# Designing a minibinder against a response regulator receiver domain

The target is a response regulator receiver domain-containing protein from Nitrosomonadaceae, and the sequence used may represent just one of its domains.

Target sequence: MQTVTVAIADTNPGRRTKLEQCLRNGQGIEVLTNVMVNGNHMTLSHQSELHASVAAVEDIIARISRFKPRILFIHLDPSDDANFTLLDALRHRCPETFVVLLTDKSIPEEHILEALANGARGYLSHEADPFYFLKAVRVVDSGEIWATRKMLGKIMDRVLH

The site comprises the target's C-terminal helix, including Leu152, Met156 and Leu160, the preceding loop around Ile145, and the neighbouring surface near Arg121. The binder is a helical protein of 84 residues.

Starting binder: SKIIKKAKKQYRKHFKAFKENSDDDDDDDDEEWKKLEKAFKKVNKKFLKKLKGIKDKEEYERDLKTLERYWEFFQFFFKNWANQ

The two are predicted to dock like this:
């Protein structure tokens, strides 16, 4: 049985549990719940505790390096620029893990393009139909990017610029 | 290298034409992206041949790797475009 392992990095337990339940309905998907224990994850908007933000990134990197999930869903708040620090660290230090971004807000395309340029393999709204989460797992596991044709075109523009 | 800059410029020209000819209706998108893929294959073949004129071995190998990386990305793009 070929199983795709999935971890979720989201400090909101309701969103995390909802996505976990959705993914567990998928054939061949194993959710690694003990990888992302909520506790020491700092919001990256804590400007007075920059050292704590670095510690949260290191904690996530250590957990992902240990458990090596095939796919990691990460919640990103587009208003928090420090999230790209985590993406960059994952790209360099955990290259075997494919990153899929989640958000609960409309995100400017520019932020999505930057995330994909930094190695993310997909982007979804938390409010997307559960079918699309399951499909995204299959697409990303196959080594493809979960992105629209409009987004693919913008990536090509960046490559050819 | 000048060869790589020229190749990139020709890829940009074809991609710009592809974007201008694409319709929101999707009826012609299958034909347009296939035309783009054919054009990209021709550019890749053309510039792979031009690389053979490079006399410096290290310059040849660097430019070859660059063209190969572009081609790998283009195949990835077309596969994902077609799967939409």
């Amino acid at each position: 049985m070929q199983t795709v392992t999935v971890a979720i990095a989201d400090t909101n337990p309701g969103r995390r549990t909802k996505l976990e339940q959705c993914l567990r309905n998928g054939q061949g998907i194993e959710v690694l719940t003990n990888v992302m224990v909520n506790g020491n994850h700092m919001t990256l908007s804590h400007q007075s505790e920059l050292h704590a933000s670095v510690a949260a990134v290191e904690d996530i990197i250590a957990r992902i390096s240990r458990f090596k999930p095939r796919i990691l869903f990460i919640h990103l708040d587009p208003s928090d620029d420090a999230n790209f620090t985590l993406l960059d660290a994952l790209r360099h230090r955990c290259p075997e893990t494919f990153v899929v971004l989640l958000t609960d807000k409309s995100i400017p395309e520019e932020h999505i393009l930057e995330a994909l340029a930094n190695g993310a393999r997909g982007y979804l709204s938390h409010e997307a139909d559960p079918f699309y989460f399951l499909k995204a797992v299959r697409v990303v596991d196959s080594g493809e990017i979960w992105a629209t044709r409009k987004m693919l075109g913008k990536i090509m523009d960046r490559v050819l610029h | 290298s000048k060869i790589i800059k020229k190749a990139k410029k020709q890829y940009r020209k074809h991609f710009k034409a592809f974007k201008e000819n694409s319709d929101d209706d999707d009826d012609d998108d299958d034909e347009e992206w296939k035309k783009l893929e054919k054009a990209f294959k021709k550019v890749n073949k053309k510039f792979l041949k031009k690389l053979k004129g490079i006399k410096d071995k290290e310059e040849y190998e660097r430019d070859l790797k660059t063209l190969e990386r572009y081609w790998e990305f283009f195949q990835f793009f077309f596969k994902n475009w077609a799967n939409q």

All structures and binding effects described here are computed, and none has been measured. Each variant makes substitutions in the best binder so far, called the template, and is compared with it. Residues numbered above 84 always belong to the target.

## F74I

Phe74, in the binder's third helix, rests against target Met156 and Leu160. What happens with isoleucine in its place?

Prediction: Affinity decreases. The variant has no reliably modelled pose, so its contacts are unknown. A shorter, branched side chain may be a poor replacement for the flat ring.

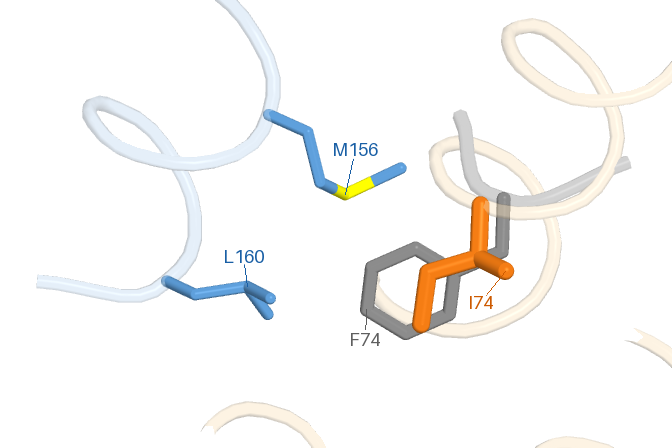
F74I beside target Met156 and Leu160, with the old side chain in gray, the new one in orange and target residues in blue. Throughout, dashed lines are the polar contacts of just the one model drawn; some don't hold up in repeat predictions, and the text doesn't count them.

## F73A

Next door, Phe73 touches target Ile155, Met156 and Val159. How does alanine compare?

Prediction: The variant is expected to bind about equally well, and the template stays. Ala73 reaches only Val159, suggesting that the ring's other contacts add little in this background.

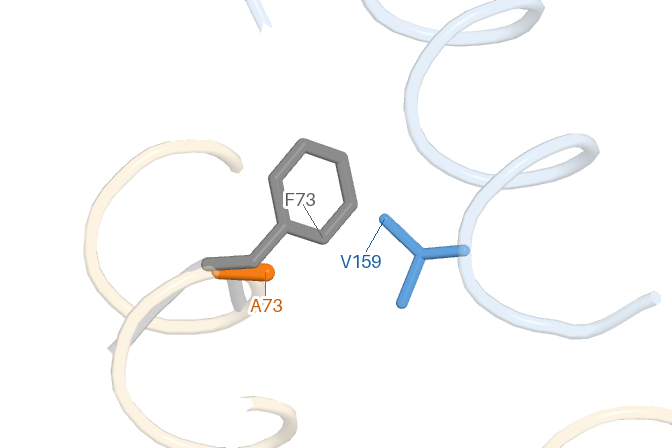
F73A near target Val159, with the old binder overlaid on the new pose.

## R12K+N80S

Arg12, in helix 1, lies against target Leu160 and hydrogen-bonds to its backbone. Asn80, in helix 3, bonds to the Ile145 backbone and touches Leu152. What do lysine and serine bring?

Prediction: Affinity increases greatly, and this variant becomes the template. Both positions keep their contacts, and Lys12 adds His161. Binder Phe73 gains Ile145, Phe76 gains Phe98, Phe15 loses Leu160, and Arg69 now lies near target Arg91. The compact serine may let helix 3 settle against the loop, but this pair alone cannot assign the credit.

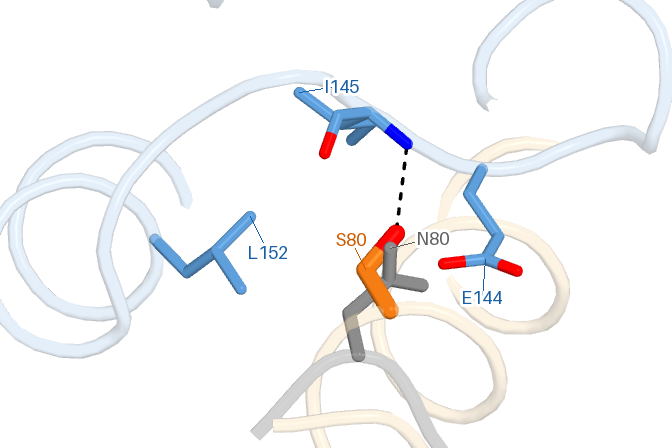
N80S with target Glu144, Ile145 and Leu152.

## R69F

Arg69, in helix 3, hydrogen-bonds to target His92 and sits near the likewise positive Arg91. How does phenylalanine fare here?

Prediction: The variant is predicted to bind better and is carried forward. Phe69 lies against Arg91, Asn118 and Gly119. Replacing charge repulsion with nonpolar packing probably outweighs the lost hydrogen bond.

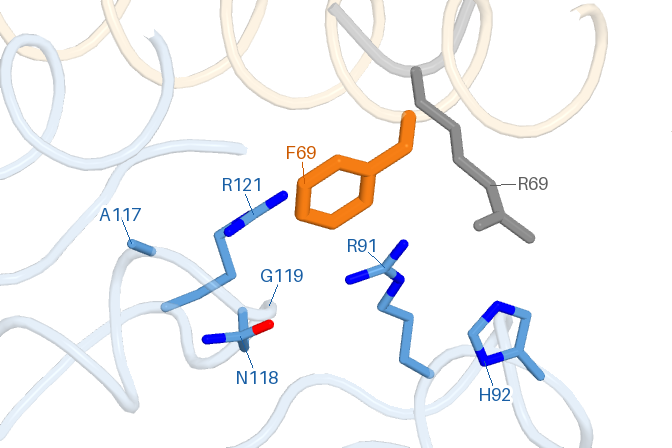
R69F among target Arg91, His92, Asn118, Gly119 and Arg121.

## K8R+F76L

Lys8, in helix 1, touches target Leu160 and bonds to the His161 backbone. Phe76, in helix 3, spans Phe98, Arg121 and Gly143 to Ile145. What follows from arginine and leucine?

Prediction: Affinity decreases sharply, so the template stands. Arg8 preserves the lysine's contacts, while Leu76 loses Phe98 and Gly143. Binder Ser80 gains packing with Ile145, but Phe69 leaves its patch. That departure may explain the drop, and either substitution could be responsible.

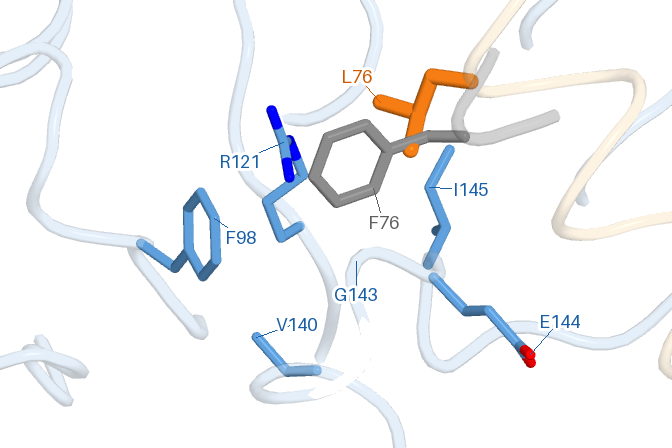
F76L with target Phe98, Arg121, Gly143, Glu144 and Ile145.

## K19E+F74L

Lys19, in helix 1, forms a salt bridge with target Asp157, and Phe74 covers Met156 and Leu160. What is the effect of glutamate and leucine?

Prediction: A much weaker binder is expected, and the pair is discarded. Glu19 puts negative charge beside Asp157, and Leu74 no longer reaches Leu160. Binder Phe40 also loses Met156, and Phe69 loses Asn118 and Gly119. Repulsion and poorer packing could both contribute.

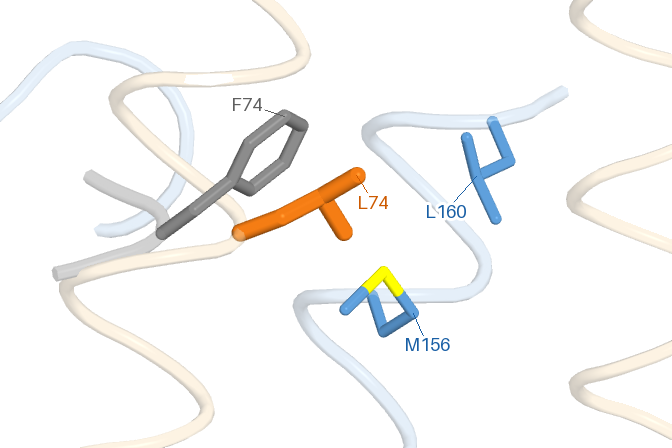
F74L beside target Met156 and Leu160.

## F76A

Phe76 still lies across target Phe98, Arg121 and the Gly143 to Ile145 loop. What if it becomes alanine?

Prediction: Affinity increases, making this the new template. Ala76 touches only Arg121 and Ile145. A methyl group may fit this spot with less crowding than a bulky side chain. The earlier leucine is itself fairly bulky and came with K8R, so it does not contradict this reading.

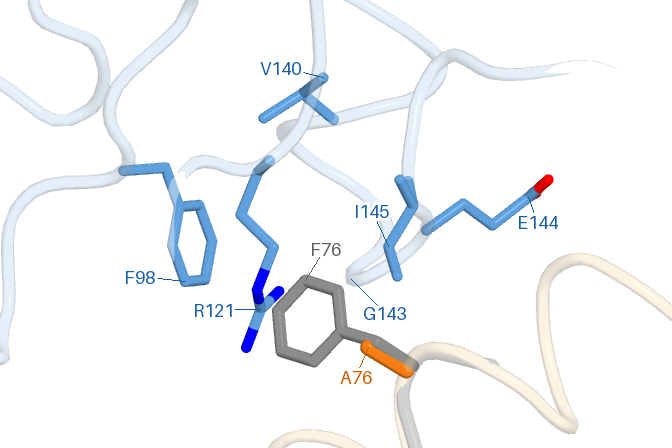
F76A with target Phe98, Arg121, Gly143, Glu144 and Ile145.

## F15N+K19I

In helix 1, Phe15 rests on target Gly153 and Met156, while Lys19 pairs with Asp157. How do asparagine and isoleucine compare?

Prediction: The variant is predicted to bind far worse and is set aside. Asn15 bonds to the Gly153 backbone but loses Met156, and Ile19 trades the salt bridge for contact with Lys150, Gly153 and Lys154. The binder shifts, gaining contacts elsewhere but pulling Phe69 off its patch. Losing the ring, the charge or both may unseat it.

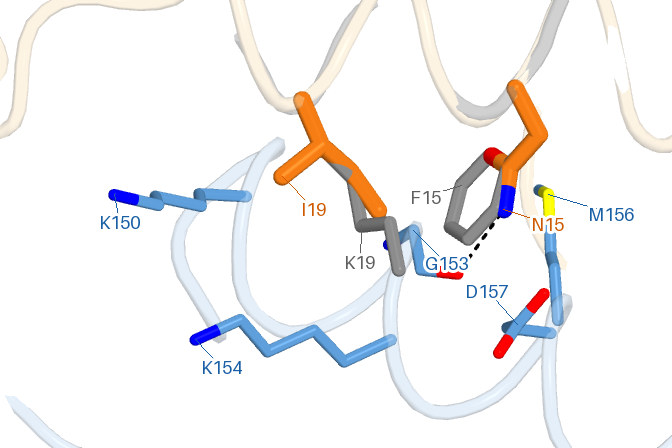
F15N+K19I with target Lys150, Gly153, Lys154, Met156 and Asp157, the old binder overlaid on the new pose.

## F77S+Q84F

Phe77, in helix 3, contacts target Leu152 and Met156. The terminal Gln84 bonds to the backbones of Ala147 and Arg149. What do serine and phenylalanine do here?

Prediction: There is a large decrease in affinity, and the template is retained. Ser77 loses Met156, Phe84 merely grazes Tyr132, and binder Trp81 loses Leu152. New contacts, including a salt bridge from binder Asp30 to Arg149, apparently cannot replace the lost packing and hydrogen bonds. The two effects are not separated.

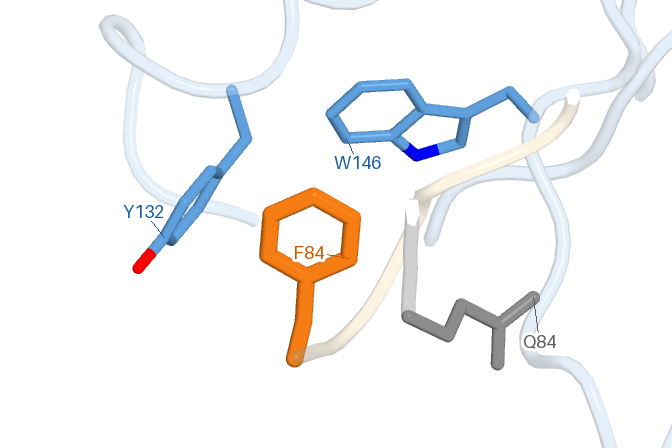
Q84F near target Tyr132 and Trp146, with the old binder overlaid on the new pose.

## F73Y

Phe73 now touches target Ile145, Ile155, Met156 and Val159. What difference does tyrosine's hydroxyl make?

Prediction: Affinity decreases, so Phe73 stays. Tyr73 bonds to the Leu116 backbone and gains Gly119 but loses Met156. Since alanine was tolerated earlier, the cost more likely comes from accommodating a longer, polar-tipped ring than from the lost contact.

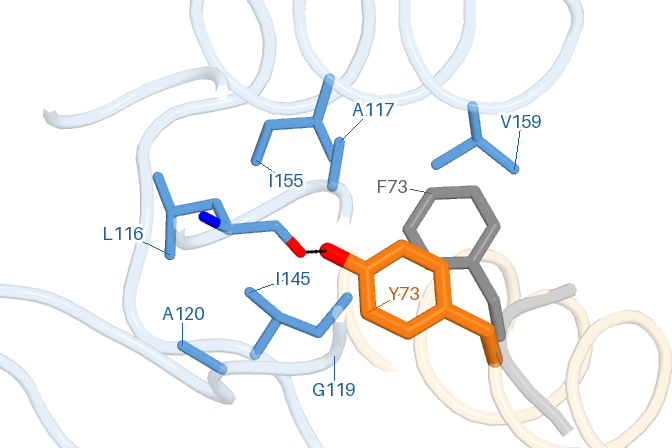
F73Y among target Leu116, Gly119, Ile145, Ile155 and Val159.

## E72I

Glu72, in helix 3, only brushes target Arg121. Does isoleucine alter the picture?

Prediction: Affinity is essentially unchanged, and so is the template. Ile72 is just as marginal, suggesting that neither charge nor hydrophobicity matters much at this edge.

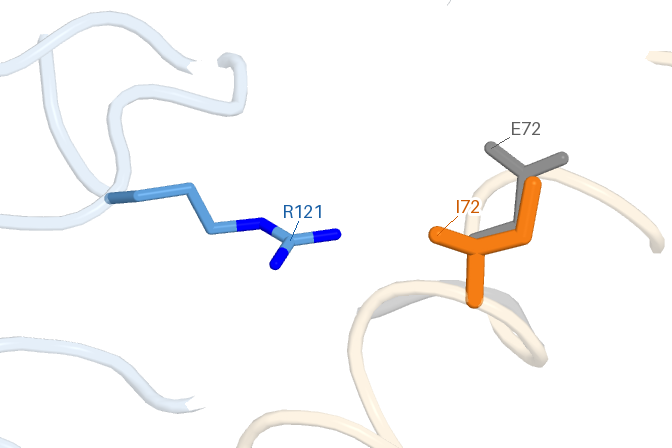
E72I near target Arg121.

## F15Y

Phe15 lies over target Gly153 and Met156. How does tyrosine perform?

Prediction: The variant is expected to be a weaker binder and is dropped. Tyr15 keeps Met156 but exchanges Gly153 for Leu160. Glycine leaves a flat patch on a helix, which may suit a plain ring better than one bearing a hydroxyl.

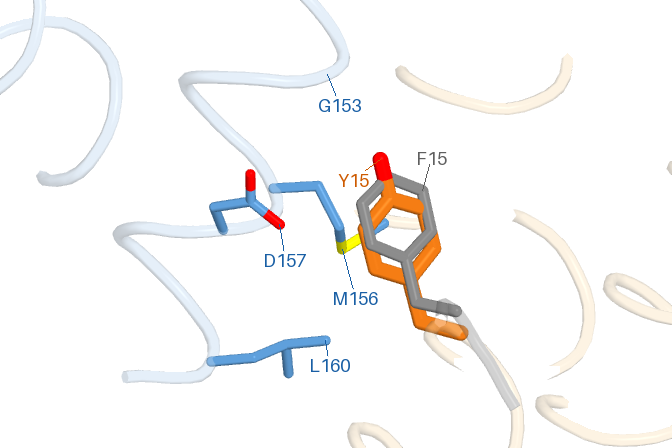
F15Y with target Gly153, Met156, Asp157 and Leu160.

## Y11A

Tyr11, in helix 1, leans on target Leu160. What happens with alanine?

Prediction: The variant is predicted to bind worse, so Tyr11 remains. Ala11 still touches Leu160, as binder Phe15 now does, but a methyl group probably shields the leucine less well than a ring.

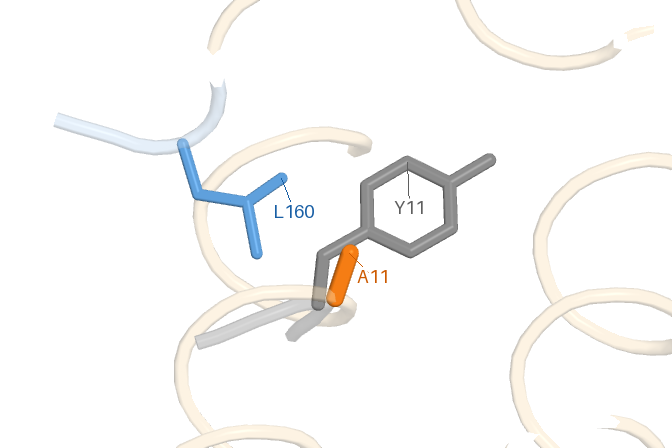
Y11A beside target Leu160.

## Y11S+K79N

Tyr11 contacts target Leu160, while Lys79, in helix 3, bonds to the Ser142 backbone and lies along Glu144. What comes of serine and asparagine?

Prediction: Affinity decreases steeply, and neither substitution is kept. Ser11 makes no lasting target contact, and Asn79 scarcely reaches Glu144. The alanine result suggests that position 11 bears some of the cost, and removing a positive charge beside Glu144 may add to it.

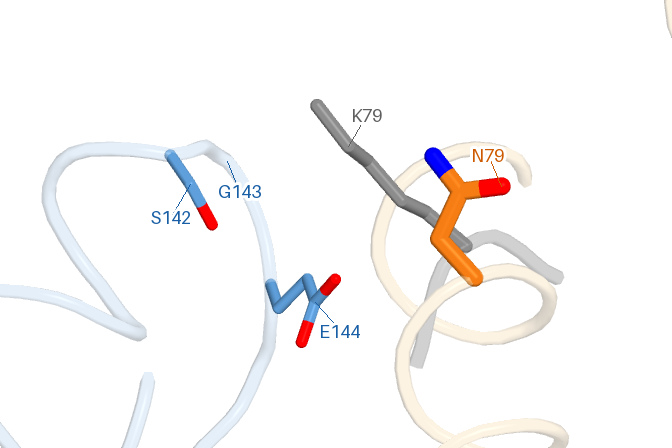
K79N with target Ser142, Gly143 and Glu144.

## F74Y

Phe74 sits against target Met156 and Leu160. How does tyrosine compare at this position?

Prediction: A weaker binder is expected, leaving the template in place. Tyr74 keeps both partners, so the contacts do not explain the loss. Burying a hydroxyl may be costly. Together with the isoleucine and leucine variants, this suggests a preference for a ring that is wholly nonpolar.

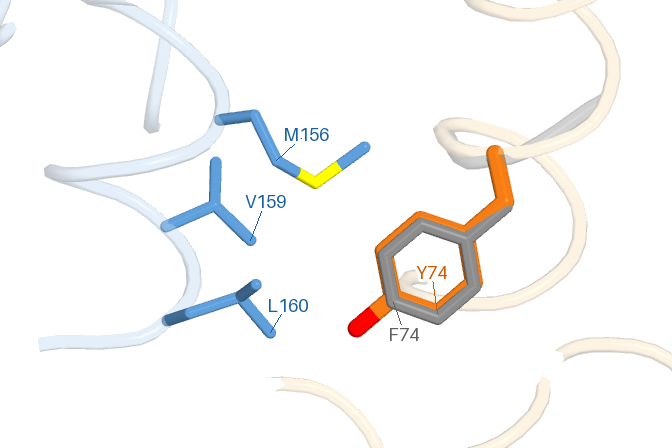
F74Y with target Met156, Val159 and Leu160.

## K12R+F69M

Lys12 touches target Leu160 and His161, and Phe69 covers Arg91, Asn118 and Gly119. What is the effect of arginine and methionine?

Prediction: Affinity holds about level, and the template is kept. Arg12 bonds to the Leu160 backbone but loses His161, while Met69 rests on Arg91 and His92. An uncharged, nonpolar side chain may be enough at position 69.

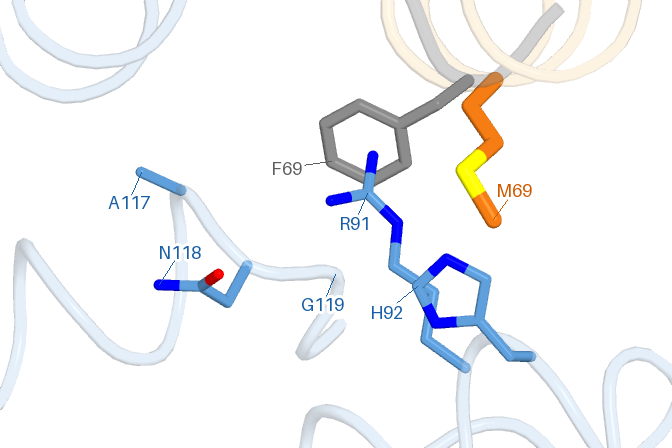
F69M among target Arg91, His92, Asn118 and Gly119.

## K12R

Lys12 again starts against target Leu160 and His161. What does arginine do alone?

Prediction: The variant is predicted to bind about as well as the template, which stays. Arg12 again trades His161 for a backbone bond to Leu160. The two residues seem interchangeable, which points to N80S as the main source of the earlier gain, although the background has since changed.

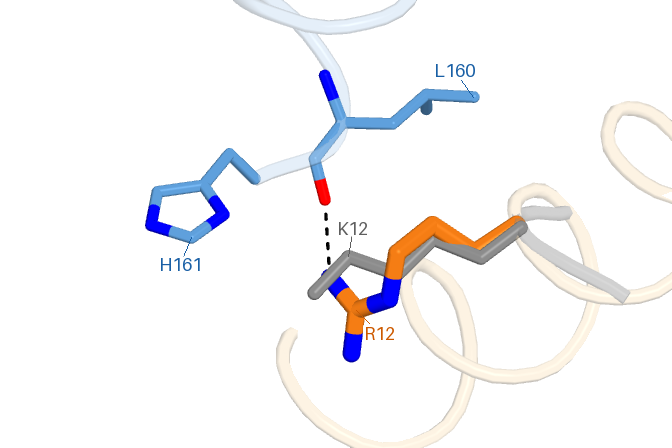
K12R beside target Leu160 and His161.

## The resulting design

The best design carries R12K+R69F+F76A+N80S. It is predicted to bind far better than the starting binder, with a confidently modelled interface.

Final binder: SKIIKKAKKQYKKHFKAFKENSDDDDDDDDEEWKKLEKAFKKVNKKFLKKLKGIKDKEEYERDLKTLEFYWEFFQAFFKSWANQ

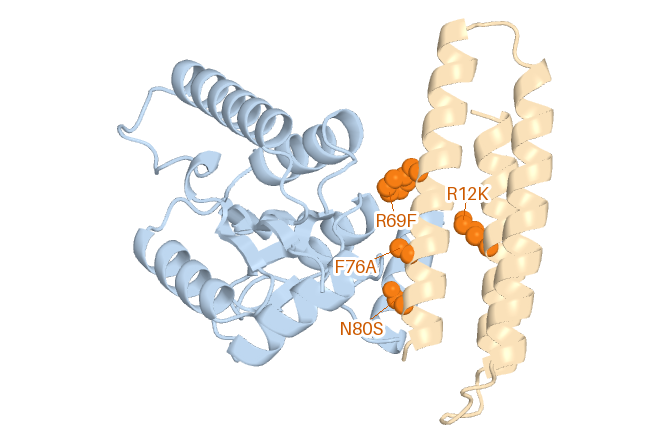
The final complex, with the target in pale blue, the binder in pale orange and side chains that differ from the start as orange spheres.

## What this target wants from a binder

The predictions favor nonpolar rings along the target's C-terminal helix: binder Phe15 over Gly153 and Met156, Phe74 over Met156 and Leu160, and Tyr11 against Leu160. Binder Phe40, Phe77 and Trp81 extend this surface, though none is tested alone.

Against the Ile145 loop, they favor small side chains: alanine at position 76 and probably serine at 80, which bonds to the target's backbone. Position 69 does best with a nonpolar residue, phenylalanine or apparently methionine, beside target Arg91. Lys19 near Asp157, Lys79 near Glu144 and the backbone bonds of Gln84 look worth keeping, although that evidence comes from paired substitutions.

Position 12 accepts lysine or arginine, 72 accepts glutamate or isoleucine, and 73 tolerates alanine in the starting background. The predictions argue against tyrosine at 15, 73 or 74, aliphatic replacements at 74, small residues at 11, and like charges facing target Arg91 or Asp157.